# Designing a minibinder against a Bacillaceae glutaredoxin

This site on a Bacillaceae glutaredoxin is built largely from loops, with exposed backbone groups and small polar side chains beside a hydrophobic patch and a few charges. A binder has to cover the hydrophobic surface while replacing the hydrogen bonds that the polar groups otherwise make with water.

Target sequence: MTEQNVVVYVSDNCSQCHELTAQLDRWGIEYTEKNISRHKAYTQEMQSHDIYGTPAVFINDYKILGFQKQRLRDALMVKGGRSVFQEKQPFFKKQ

Starting minibinder: MRIVKIKVEDDNGEIYEQNVVISPKNPEKVYEYIKEMAEDMSPEAAEKLLKALEKAIKEVEEE

Folding the sequences together gives this model.
């Protein structure tokens, strides 16, 4: 159980969606992927939050539109008390 | 309802791409969504993206 709930809305034929999820994978972020091309209910869900395109990321109730790597990093990489990579990553500087 | 890819390149060669959900019933909501996203873009790139969106909305309306 985490206090951070990450949901990513994606669609088919979406290169930026793939880049975003690949980046989250590299950072070790847990997320729920919701593909609106395959499930129209996800489209309605996304639009109820005033989101009309993919990719889009929710971190709890904070939304990031499009693939914005810096904003994702800032929102997901908590300094001072918590690391999404957890434990061993702070001991080594990875490129 | 259609998912449309809009893709533009600004004068600096940077590529902006978004898959947009367009419905004839909600074109203003999609426009406002892209405007919010475009606030982090240069004015010229934002204008190109919005023009691409207008074209996509018109095409969906013709269906």
């Amino acid at each position: 159980m985490t206090e951070q709930n990450v949901v990513v809305y994606v669609s088919d034929n979406c290169s930026q969606c793939h880049e975003l999820t690949a980046q989250l994978d590299r950072w070790g972020i847990e997320y729920t992927e919701k593909n609106i091309s395959r499930h129209k209910a996800y489209t309605q869900e996304m639009q109820s939050h005033d989101i009309y395109g993919t990719p889009a990321v929710f971190i709890n109730d904070y939304k990031i539109l499009g693939f914005q790597k810096q904003r994702l990093r800032d929102a997901l990489m908590v300094k001072g008390g918590r690391s999404v990579f957890q434990e061993k990553q702070p001991f080594f500087k990875k490129q | 309802m259609r998912i449309v890819k809009i893709k533009v390149e600004d004068d600096n060669g940077e590529i902006y791409e978004q898959n947009v959900v367009i419905s004839p019933k909600n074109p203003e909501k999609v426009y406002e969504y892209i405007k919010e996203m475009a606030e982090d873009m240069s004015p010229e790139a934002a204008e190109k993206l919005l023009k691409a969106l207008e074209k996509a909305i018109k095409e969906v309306e013709e269906e």

All structures and all shifts in binding described here come from computation, not from experiment.

The starting binder lays its second strand along target N13 to Q16 and Y52 to T54. Its first helix covers target Y52 and L65, and its N-terminal end reaches target S11, I36 and T43. Each trial modifies the baseline, the best design so far, and its changes carry forward only if the result becomes the new baseline.

## The N-terminal end and the patch around target Y52

Trial 1 combines M1N, I3D and Y33V. Binder M1 rests against target T43, and I3, on the first strand, against target S11, I36 and S37. Binder Y33, on the first helix, covers target I51, Y52, G53 and L65 and hydrogen-bonds to the G53 backbone.

The modelled interaction gets much weaker. The variant cannot be placed reliably on the target, so its contacts are unknown. Shrinking the aromatic residue and making two hydrophobic residues polar probably removes too much packing, though the effects cannot be separated.

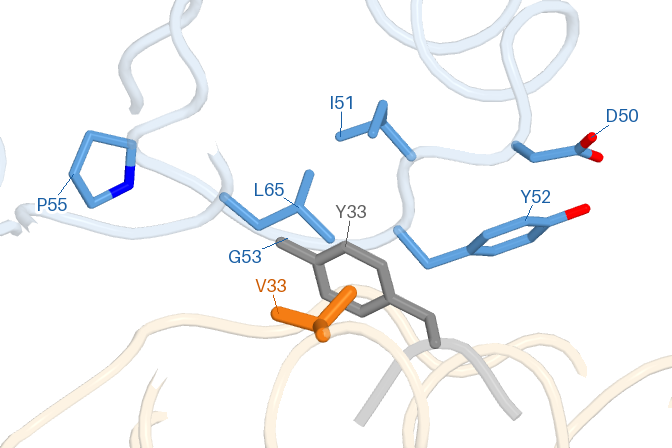
Binder Y33V, with the old side chain gray, the new one orange, and target residues including I51, Y52, G53 and L65 blue. These views use one predicted model apiece and draw its polar contacts as dashes; the text counts only contacts that most of the models share.

Trial 2 makes I3M and Y33H, replacing the same isoleucine beside target I36 and the same tyrosine on the Y52 patch.

The result is a better predicted binder and becomes the baseline. Binder M3 keeps target S11 and I36 but not S37. Binder H33 covers the same residues as the tyrosine, with its hydrogen bond now going to the target Y52 backbone. The second strand gains hydrogen bonds to target Q16 and P55 while giving up some packing against C14 and Y52. A smaller ring may let the strand settle differently, but either change could be responsible.

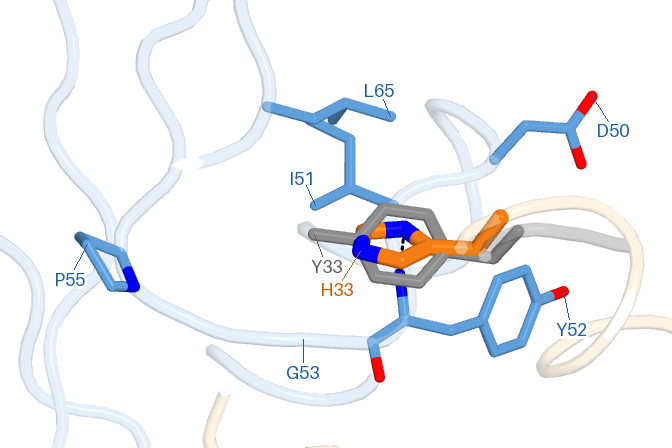
Binder Y33H beside target I51, Y52, G53 and L65.

Trial 3 makes the single change M1Q, at the terminal residue that lies against target T43.

The calculation favors it, and it joins the baseline. Binder Q1 now hydrogen-bonds to target Q47, which suggests that this polar stretch of target helix suits a long amide better than a hydrophobic thioether.

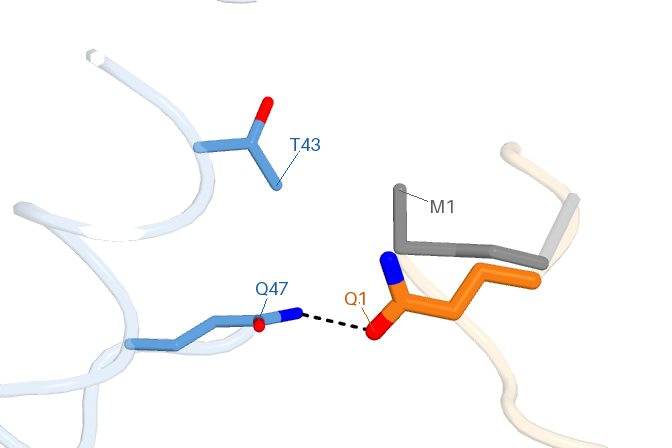
Binder M1Q with target T43 and Q47.

## The second strand and the helix face over target L65

Trial 4 alters the second strand with Y16S, E17Y and V21L. Binder Y16 only grazes target Q16, whereas E17 lies against target C14 and Q16 and hydrogen-bonds to S15 and Q16. The backbone of binder V21 pairs with that of target Y52.

This variant is expected to be a much weaker binder, and no dependable bound structure emerges. A bulky ring may fit poorly in the polar network of E17. Serine and leucine also favor strands less than the residues they replace.

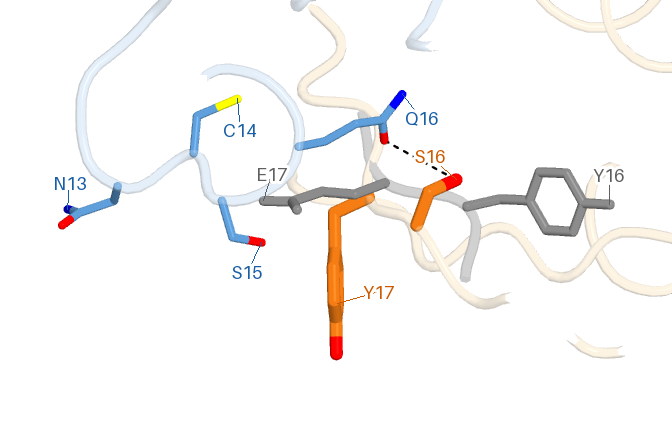
Binder E17Y and Y16S near target N13, C14, S15 and Q16.

Trial 5 brings together Q1N, Y16F, M37Y and D40V. Binder Q1 bonds to target Q47, and Y16 is peripheral. On the first helix, M37 contacts target L65 and G66, while D40 touches target Q68 and forms a salt bridge with R71.

The calculation strongly disfavors the set. Binder N1 and F16 have no lasting contacts, Y37 keeps target L65 and G66, and V40 merely brushes Q68. Binder E17 also loses its contact with target C14 and a backbone bond to Q16. Asparagine is probably too short to reach Q47, but the loss cannot be assigned to one change.

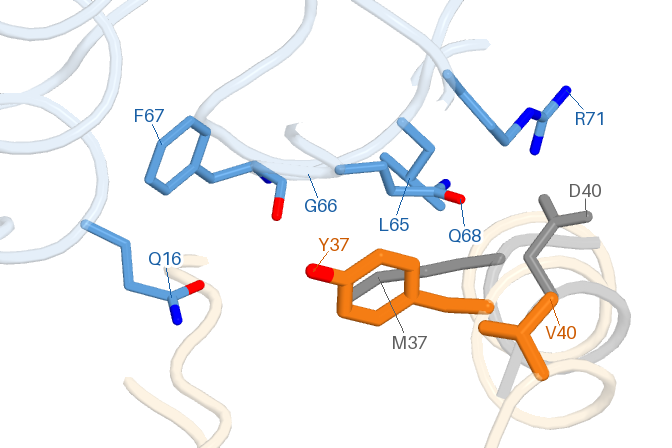
Binder M37Y and D40V facing target L65, G66, Q68 and R71.

Trial 6 pairs K5H with M37T. Binder K5, on the first strand, hydrogen-bonds to the backbone of target N13, and M37 spans target L65 and G66.

The pair gives a far poorer predicted binder. Binder H5 still bonds to target N13, but T37 reaches only L65. The second strand loses contacts along target C14 to Q16, although binder E36 gains a salt bridge to target R71. Threonine is short and a poor helix former, so it may support this face badly; the histidine could also disturb the neighboring strand.

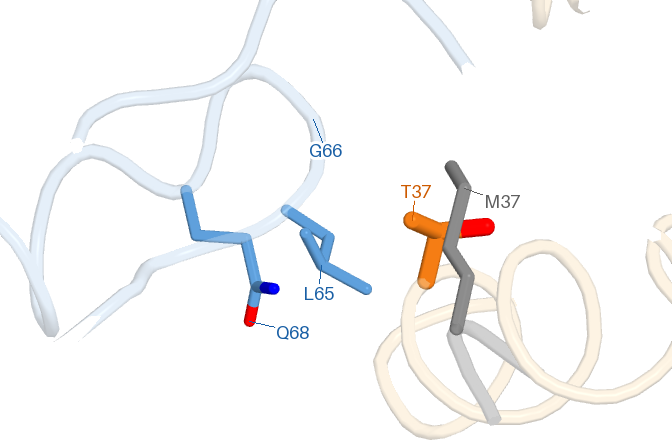
Binder M37T with target L65, G66 and Q68.

Trial 7 introduces Q1T and Q18T. Binder Q1 bonds to target Q47, and Q18, on the second strand, to the backbone of target T54 and P55.

The modelled interaction weakens. Binder T1 has no stable partner, T18 keeps only the bond to target T54, and E17 lets go of target Q16. New links from binder N19 to target D12 and from binder E39 to target R71 do not compensate. At both changed positions, threonine seems to lack the reach of glutamine.

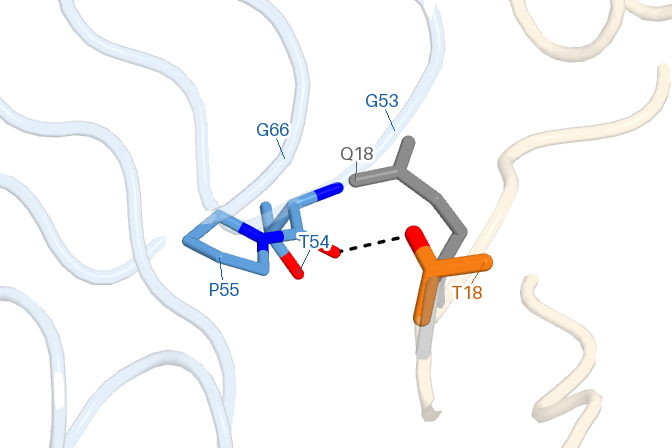
Binder Q18T among target G53, T54, P55 and G66.

## The binder's connecting loop and the target's cysteine loop

Trial 8 tests N26H in the loop before the first helix, where the asparagine has no persistent contact with the target.

Predicted binding is essentially unchanged, and the baseline stands. Binder Q18 picks up target G53 and binder N19 bonds to the target D12 backbone, but H26 itself stays off the interface, which probably explains the neutral result.

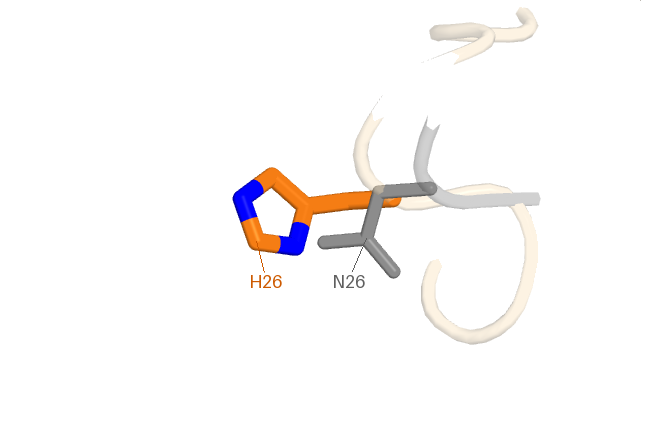
Binder N26H, with no target residue near enough to draw.

Trial 9 makes K5R, I15V, E17D and N19M around the loop holding target C14. Binder K5 bonds to target N13, the backbone of I15 to target Q16, and E17 to target S15 and Q16. Binder N19 hydrogen-bonds to target S11 and the N13 backbone, and pairs its own backbone with T54.

The modelled interaction becomes far weaker. Binder V15 and M19 keep their backbone bonds, but M19 trades the bonds to target S11 and N13 for contact with C14. Binder D17 retains just a bond to target S15 and contact with Q16, and R5 only skims N13 and S15. Binder Q18 loses target P55, and D40 loses Q68. The thinner hydrogen bonding at binder positions 17 and 19 is a plausible cause.

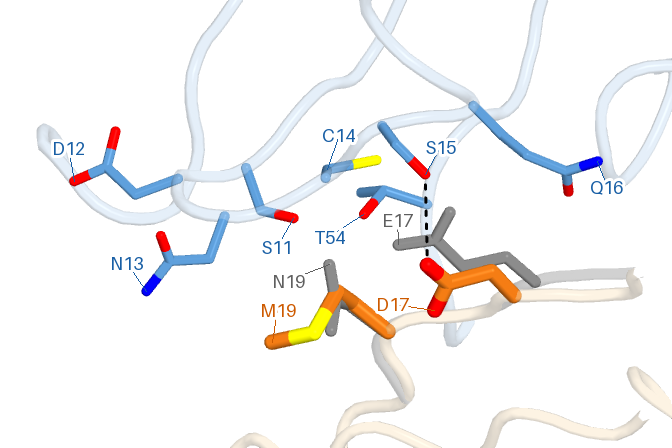
Binder N19M and E17D along target S11 to Q16 and T54.

## The first helix and its neighboring strands

Trial 10 combines K5R, E32R, M37Y and D40V. Binder K5 bonds to target N13, while E32, on the first helix, has no regular partner. Binder M37 lies over target L65 and G66, and D40 meets target Q68 and R71.

This design is expected to be a stronger binder, and all four changes enter the baseline. Binder R32 forms a salt bridge with target D50, Y37 covers L65 and G66, and V40 rests on Q68 without the bridge to R71. Binder R5 makes only glancing contact. Binder H33 adds a bond to the target G53 backbone, while E17 loses some contact with C14 and Q16.

Reversing a negative charge near target D50 is an attractive explanation, although E32R is never tested alone. The other three changes all appear in earlier disfavored sets, so a poor combination does not rule out its members.

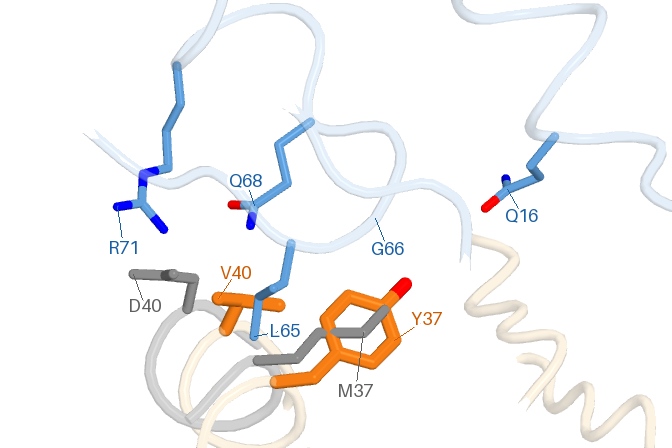
Binder M37Y and D40V beside target L65, G66, Q68 and R71.

Trial 11 applies E17N, N19H, H33W and E36Y. Binder E17 and N19 hydrogen-bond along the target segment from S11 to Q16. Binder H33 sits on the target Y52 patch, and E36 touches target L65 and forms a salt bridge with K63.

The variant is heavily disfavored by the calculation, which finds no trustworthy placement for it. Three larger rings may crowd the interface, and removing the charge at position 36 rules out its salt bridge, but there are no new contacts to show which matters.

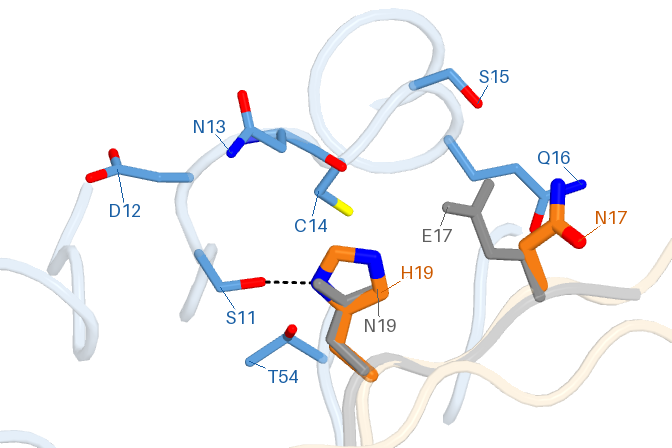
Binder N19H and E17N near target S11 to Q16 and T54.

## The interface rim and the helix face over target Y52

Trial 12 repeats N26H on the current baseline, where this loop asparagine still lacks a target partner.

The calculation finds little to choose between the two, and the change is not kept. The histidine again makes no sustained contact, consistent with a position outside the interface.

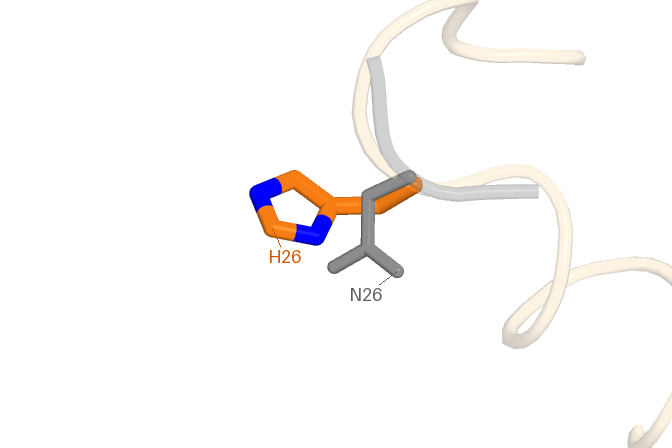
Binder N26H, with no target residue within drawing range.

Trial 13 groups P24K and N26H in that loop with L49M in the second helix. None of the original residues consistently touches the target.

The modelled interaction gets stronger, and this becomes the baseline. The new residues do not engage the target either, so contacts do not explain the gain. Since N26H alone is neutral, P24K, L49M or the combination may act through the binder's own fold.

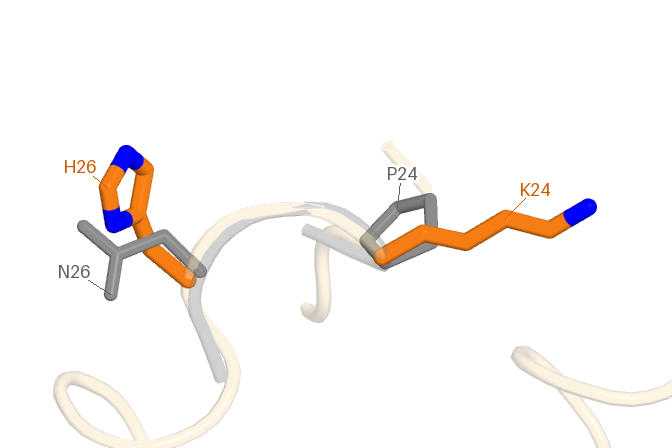
Binder P24K and N26H, with no target residue close enough to show.

Trial 14 makes K35Q, at a first-helix lysine with no settled target contact.

Predicted binding stays about level, so the baseline keeps its lysine. The glutamine also finds no partner. The salt bridge from binder R32 to target D50 disappears at no evident cost, which cautions against crediting it with the whole gain in trial 10.

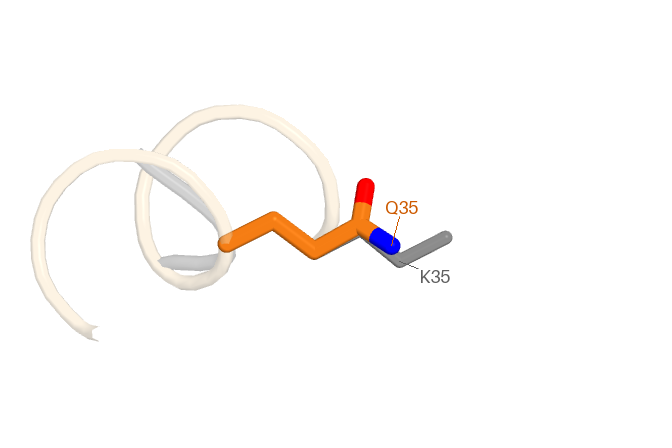
Binder K35Q, with no target residue nearby to draw.

Trial 15 tests R2H on the first strand, where the arginine does not engage the target.

The variant is a comparable predicted binder and is not adopted. Binder H2 remains unengaged, while Q1 shifts its hydrogen bond from target Q47 to T43 and the bridge to target D50 is again absent. These polar contacts appear to be adaptable.

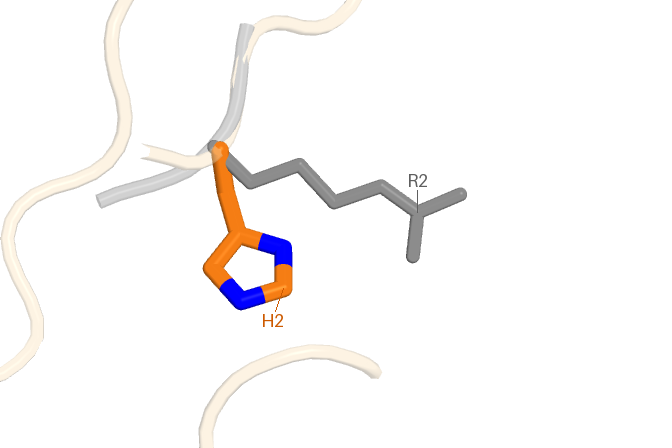
Binder R2H, with no target residue close enough to appear.

Trial 16 makes H33Y, restoring the starting residue. Binder H33 covers target I51, Y52, G53 and L65 and hydrogen-bonds to the backbone of Y52 and G53.

The reversion is a poorer predicted binder, so histidine stays. Tyrosine covers the same residues and bonds to target G53, but the bond to Y52 is lost, as is the bridge from binder R32 to target D50. This isolated change supports a preference for histidine, probably because its compact ring can both pack and bond to the Y52 backbone.

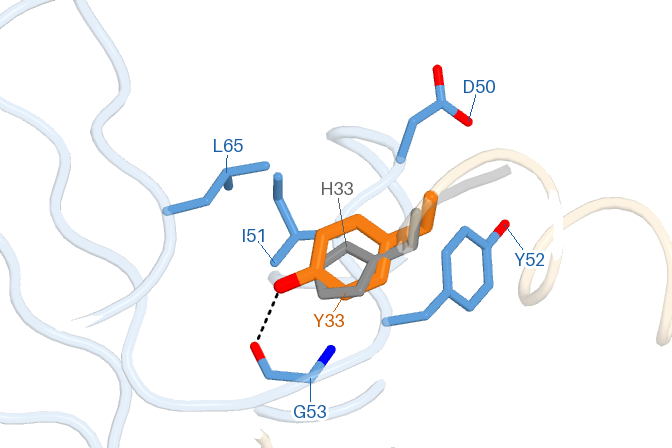
Binder H33Y with target D50, I51, Y52, G53 and L65.

## The whole interface

The best design comes from trial 13 and is expected to be a much stronger binder than the start, with a confidently modelled interface. It carries M1Q, I3M, K5R, P24K, N26H, E32R, Y33H, M37Y, D40V and L49M.

Final sequence: QRMVRIKVEDDNGEIYEQNVVISKKHPEKVYRHIKEYAEVMSPEAAEKMLKALEKAIKEVEEE

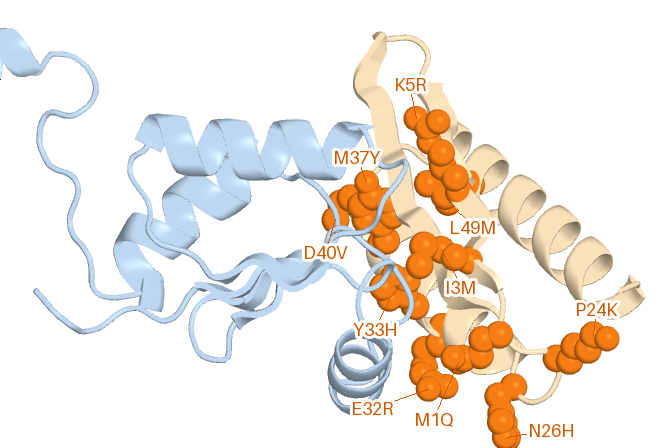
The final complex, with the target pale blue, the binder pale orange and side chains that differ from the start as orange spheres.

The predictions favor a binder strand that pairs with the backbone of target Y52 and T54 and offers polar side chains to the surrounding loops. Binder E17 serves target S15 and Q16, Q18 serves T54 and P55, and N19 serves S11 to N13. Every set that changes one of these three is disfavored, although none is changed alone.

The clearest predicted preferences are histidine at binder position 33, over the target Y52 patch, and glutamine at position 1, within reach of target Q47. Support for methionine at 3, arginine at 32 and a large side chain at 37 comes only from combinations, and the salt bridge to target R71 appears dispensable. The calculations argue against short side chains at 1, 18 and 37, aspartate at 3, valine or tryptophan at 33, and substitutions that sacrifice the hydrogen bonds at 17 and 19, though each of these warnings rests on changes made together.